Client: My target is a ubiquitin-like protease domain protein from Brachypodium distachyon: MAVKPRGRLGTNLAEAAIEYIQRFECPEDKVMLPFLQLWGESEKDKEGHWYTVSVNSNQWKFEILDSLRGPDDEELRLHSGEMVLNIKRAWREHYADAKMQIQDFTTEHISVPMQDNIDDCGFYMLEFLKKWDGRVVPAFGPDEIVETRKIITHRLITNQDFNEKKNAKKFIEQHSK

My starting minibinder is: SREREFRLSDDIRVRVDIDDDDGFRRVIIYITNSGGNTTIIHFFSDDDDDGSRALFLLFLLALLADDDR

Where does it sit?

Consultant: Its fourth strand pairs with the target's Pro34 to Leu38, and its helix lies against target Trp91, His94 and Tyr95. Structures and binding effects here are all computed, not measured. Changed residues are the binder's; those they touch are the target's. Each candidate is compared with the parent sequence, the best so far.

Client: Phe24 packs against Arg23, and Asn37 grazes Leu38. Do Phe24 to Gln and Asn37 to Leu make a weaker or stronger partner?

Consultant: Much weaker, by prediction. No reliable pose emerges, so the cause is unclear.

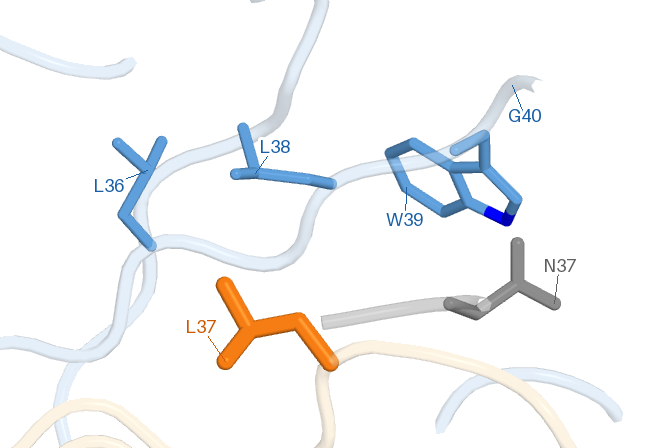
Asn37 to Leu, overlaid on the parent's pose near target Leu38, Trp39 and Gly40, with the old side chain gray, the new orange and the target blue. These views use one predicted model apiece and draw its polar contacts as dashes; the text goes by what most predictions agree on, which may be fewer bonds.

Client: Arg26 has no steady contact; Ile40 rests on Leu36 and Leu38. Does binding rise after Arg26 to Glu and Ile40 to Val?

Consultant: No, predicted binding falls sharply, and the placement is uncertain. Valine's shorter reach may contribute.

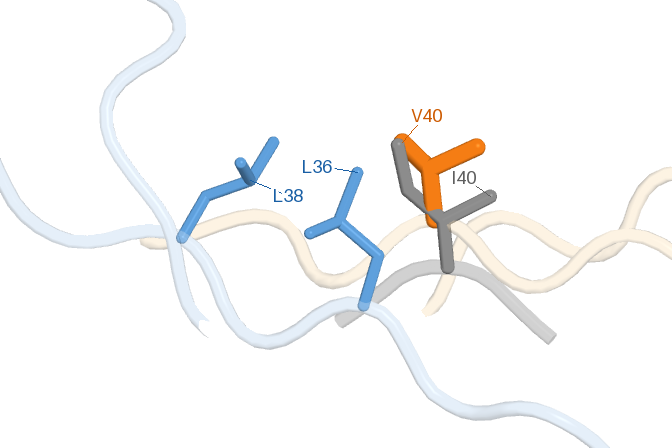
Ile40 to Val, overlaid on the parent's pose beside target Leu36 and Leu38.

Client: Asp22 brushes Arg23; Arg53 lies against Val31 and hydrogen-bonds to Glu28's backbone. Gain, loss or no change from Asp22 to Glu and Arg53 to Ile?

Consultant: A predicted loss. Glu22 holds no contact, and Ile53 only skims Val31. Isoleucine lacks arginine's long, hydrogen-bonding side chain, which may matter.

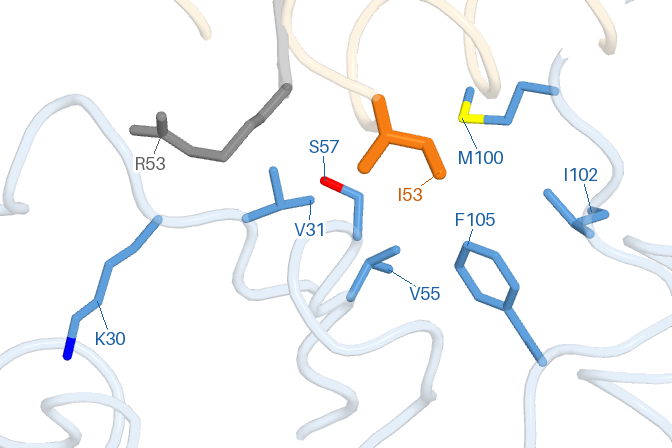
Arg53 to Ile near target Val31, Val55 and Ser57.

Client: Leu8 packs against Asn86 and Ala90. Does Leu8 to Ile, with Arg53 to Asn, weaken or strengthen the association?

Consultant: It weakens it in the model, leaving no dependable pose. Either altered branching or shorter reach could be responsible.

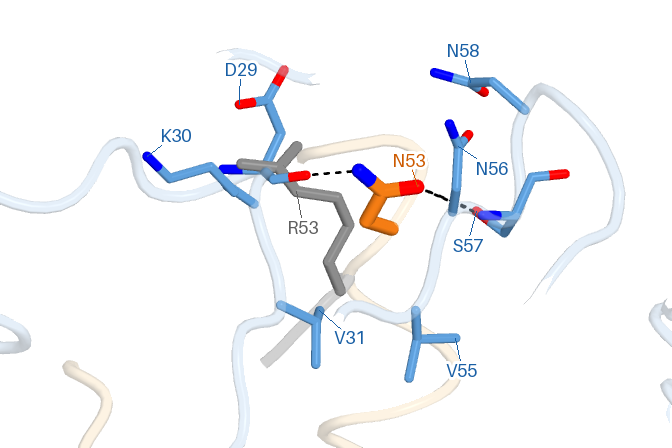
Arg53 to Asn near target Asp29, Lys30 and Val31.

Client: Phe44 covers Ile18 and Glu19. Tell me what Phe44 to Ile, with Ile40 to Val, does to affinity.

Consultant: It lowers predicted affinity. Val40 keeps its backbone bond to Leu36 but stops packing against both leucines, while Ile44 trades Ile18 for Gln22. Smaller side chains probably leave this hydrophobic surface underfilled.

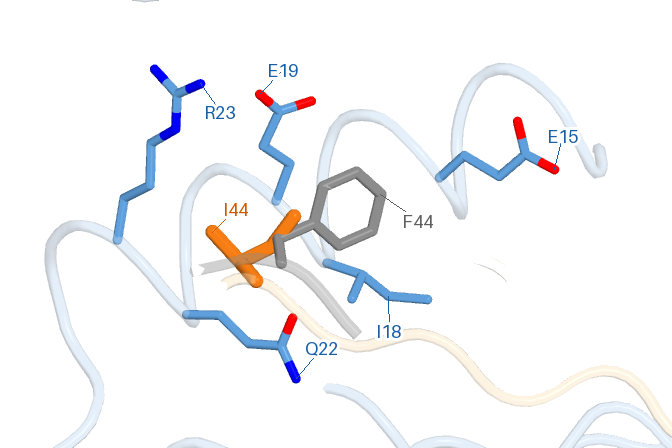
Phe44 to Ile near target Ile18, Glu19 and Gln22.

Client: Take Leu8, on Asn86 and Ala90, and Arg53, on Glu28 and Val31. Do Leu8 to Ala and Arg53 to Met make a weaker or stronger partner?

Consultant: Weaker, the prediction suggests, with no trustworthy pose. Alanine gives up bulk and methionine gives up charge; either might count.

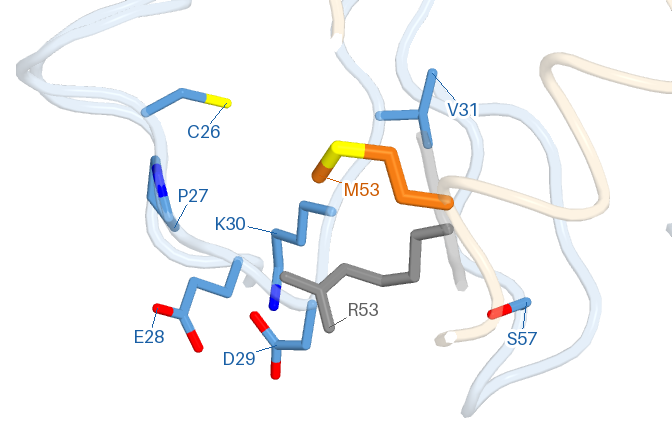
Arg53 to Met near target Glu28, Lys30 and Val31.

Client: Ser9 grazes Arg89. His42 hydrogen-bonds to Glu15 and packs against Ile18, Pro34 and Trp50. Does binding rise after Ser9 to Gly and His42 to Phe?

Consultant: Yes, predicted binding rises greatly, making this the parent sequence. Phe42 gives up the Glu15 hydrogen bond but keeps the packing and its backbone bond to Pro34. A nonpolar ring plausibly suits this largely hydrophobic pocket better. Gly9 stays peripheral, though it may share the credit, and binder Arg15 gains a salt bridge to Glu43.

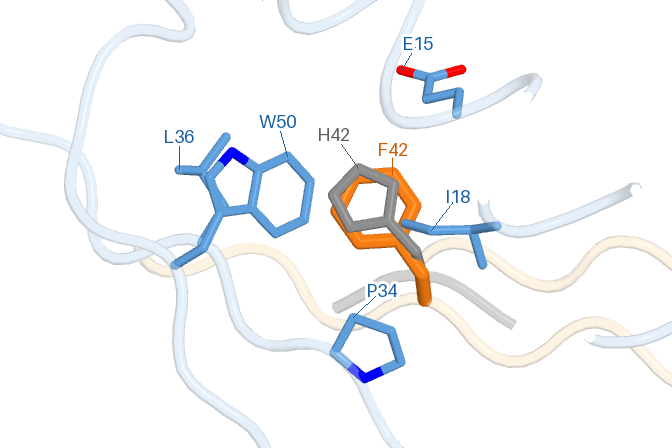
His42 to Phe among target Glu15, Ile18, Pro34 and Trp50.

Client: Leu8 now also packs against Arg89, and Asp21 forms a salt bridge with Arg23. Gain, loss or no change from Leu8 to Tyr and Asp21 to Phe?

Consultant: A large predicted loss. Tyr8 hydrogen-bonds to His94 but leaves Asn86 and Arg89, and Phe21 holds no contact. The shifted packing or missing charge could explain it.

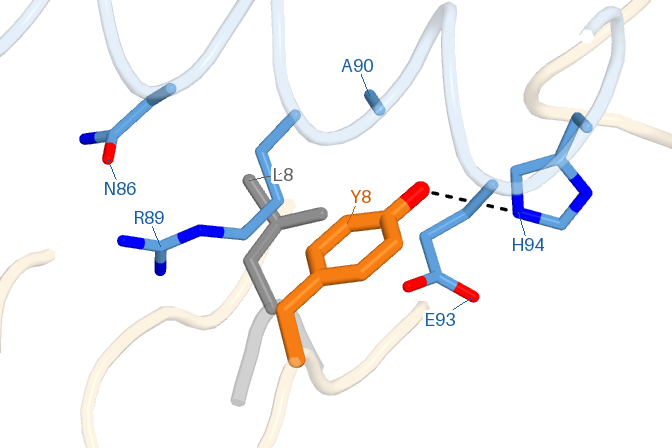
Leu8 to Tyr near target Ala90, Glu93 and His94.

Client: Ile12 touches Asn86, and Leu55 touches Met100. Do Ile12 to Val and Leu55 to Glu weaken or strengthen the association?

Consultant: They strengthen it in the model, and both carry forward. Val12 keeps Asn86. Glu55 packs against Trp91, Tyr95 and Met100 and hydrogen-bonds to Tyr95. Its carbon stem and polar tip seem suited to these aromatics, although neither change appears alone.

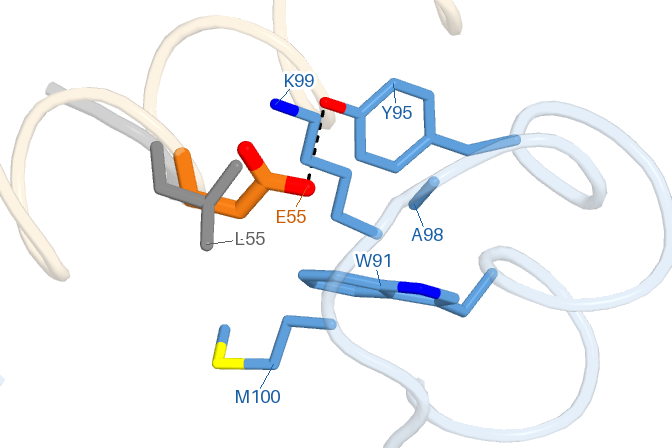
Leu55 to Glu beside target Trp91, Tyr95 and Met100.

Client: Phe42 sits by Pro34 and Trp50; Arg53 now spans Glu28 to Val31 and hydrogen-bonds to Gln22 and Lys30's backbone. What do Phe42 to Val and Arg53 to Val do to affinity?

Consultant: They lower predicted affinity steeply. Val42 stops packing against Glu15 and Pro34, and Val53 hardly reaches the loop. Both look too short.

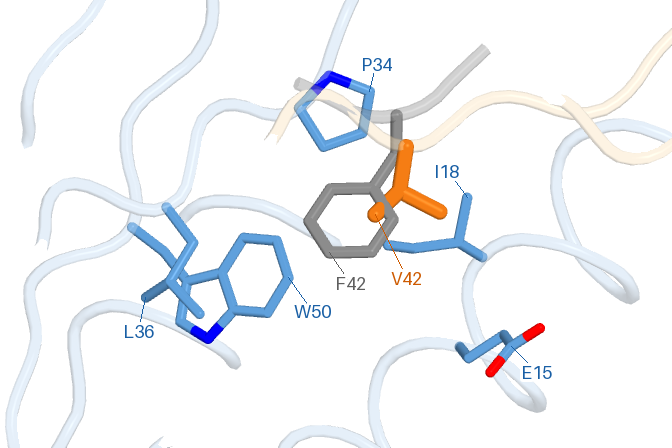
Phe42 to Val near target Ile18, Pro34 and Trp50.

Client: Phe56 contacts Val31, Leu33 and Trp91. Does Phe56 to His, with Arg53 to Ile, make a weaker or stronger partner?

Consultant: Far weaker, as modelled. His56 retains only Trp91, and Ile53 moves to Ser57 and Met100. Losing both the loop bonds and hydrophobic cover probably hurts.

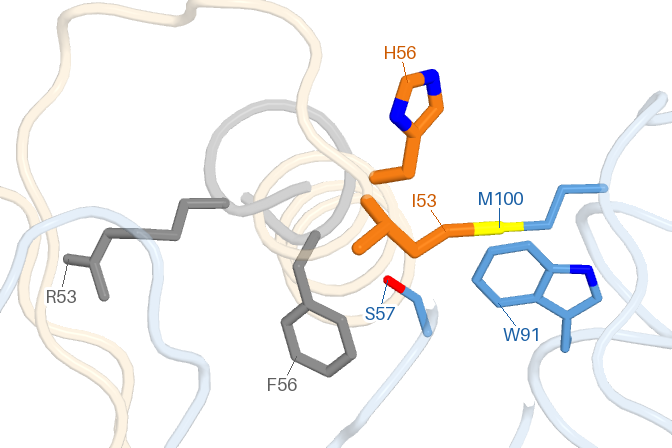
Arg53 to Ile and Phe56 to His near target Ser57, Trp91 and Met100, with the old binder overlaid on the new pose.

Client: Ile28 brushes Glu15; Ile41 rests on Leu33 and Phe35. Does binding rise after Ile28 to Met and Ile41 to Met?

Consultant: No, predicted binding stays about flat, so the parent sequence stands. Met28 packs against Glu15, and Met41 keeps the same partners, suggesting a flexible hydrophobic substitute fits.

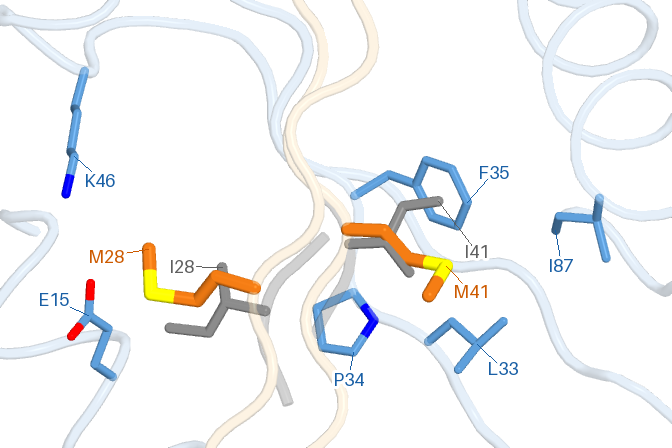
Ile28 to Met and Ile41 to Met near target Glu15, Leu33 and Phe35.

Client: Phe24 now lies against Glu19 and Arg23, and Leu8 against Asn86, Arg89 and Ala90. Gain, loss or no change from Phe24 to Met and Leu8 to Lys?

Consultant: A heavy predicted loss. Met24 keeps its partners, but Lys8 finds no steady contact. A positive charge may be unwelcome near Arg89.

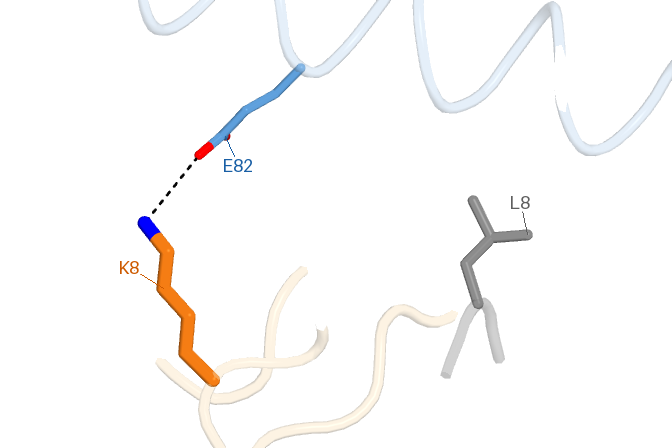
Leu8 to Lys with target Glu82, the old binder overlaid on the new pose.

Client: Asp50 skims Asp29, and Phe56 covers Val31, Leu33 and Trp91. Do Asp50 to Gln and Phe56 to Tyr weaken or strengthen the association?

Consultant: They are predicted to weaken it. Gln50 only brushes Glu28. Tyr56 keeps Trp91 but exchanges Val31 and Leu33 for Val55 and Met100. As with histidine, a more polar ring may fit poorly.

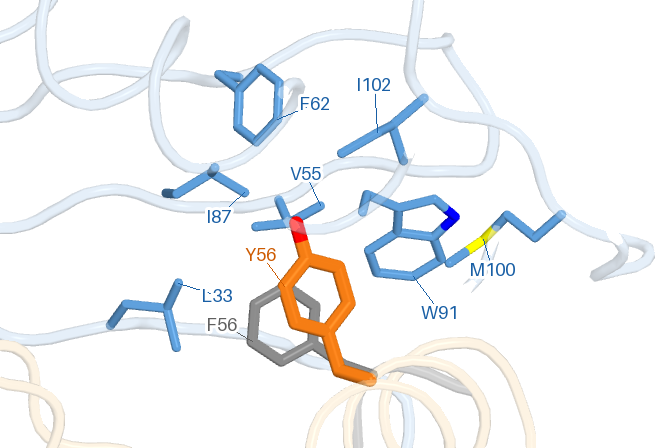
Phe56 to Tyr near target Val55, Trp91 and Met100.

Client: Arg26 now forms a salt bridge with Glu19; Phe59 packs against Ala90, Trp91 and Tyr95. Tell me what Arg26 to Gly and Phe59 to Gln do to affinity.

Consultant: They lower predicted affinity sharply. The binder adopts a different pose, with Gln59 on Ile152 and Gly26 lacking steady contact. Losing the ring and salt bridge may unseat it.

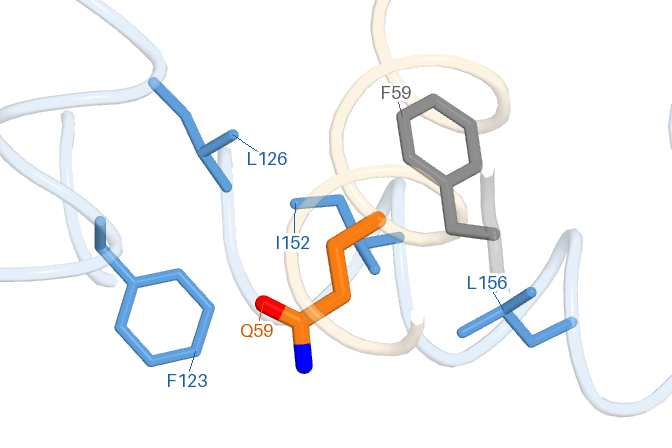
Phe59 to Gln near target Ile152, with the old binder overlaid on the new pose.

Client: Which design is best overall?

Consultant: The one carrying Ser9 to Gly, Ile12 to Val, His42 to Phe and Leu55 to Glu. Its predicted interface is confident and far better than the start's: SREREFRLGDDVRVRVDIDDDDGFRRVIIYITNSGGNTTIIFFFSDDDDDGSRAEFLLFLLALLADDDR

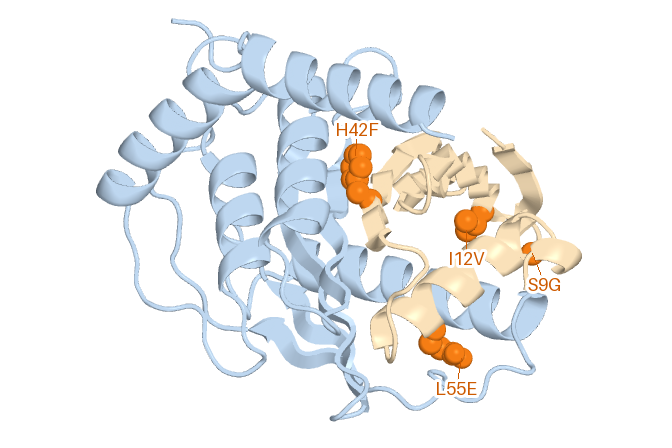
The final complex, target pale blue and binder pale orange, with changed side chains as orange spheres.

Client: What does this target want?

Consultant: The predictions favor a strand paired with target Pro34 to Leu38, carrying substantial hydrophobic side chains: binder Ile40 against the leucines, isoleucine or methionine at 41, Phe42 by Trp50 and Phe44 over Ile18.

On the binder's helix, they favor Arg53 reaching the target's Glu28 loop, Glu55 bonding to Tyr95, and Phe56 and Phe59 against Trp91. Elsewhere, they favor keeping Leu8 on target Ala90, and Asp21 and Arg26 paired with target Arg23 and Glu19.

They disfavor shrinking the strand's hydrophobic residues, adding polarity at 56 or 59, and replacing Leu8 or Arg53. Because changes come in pairs, each individual preference remains an inference.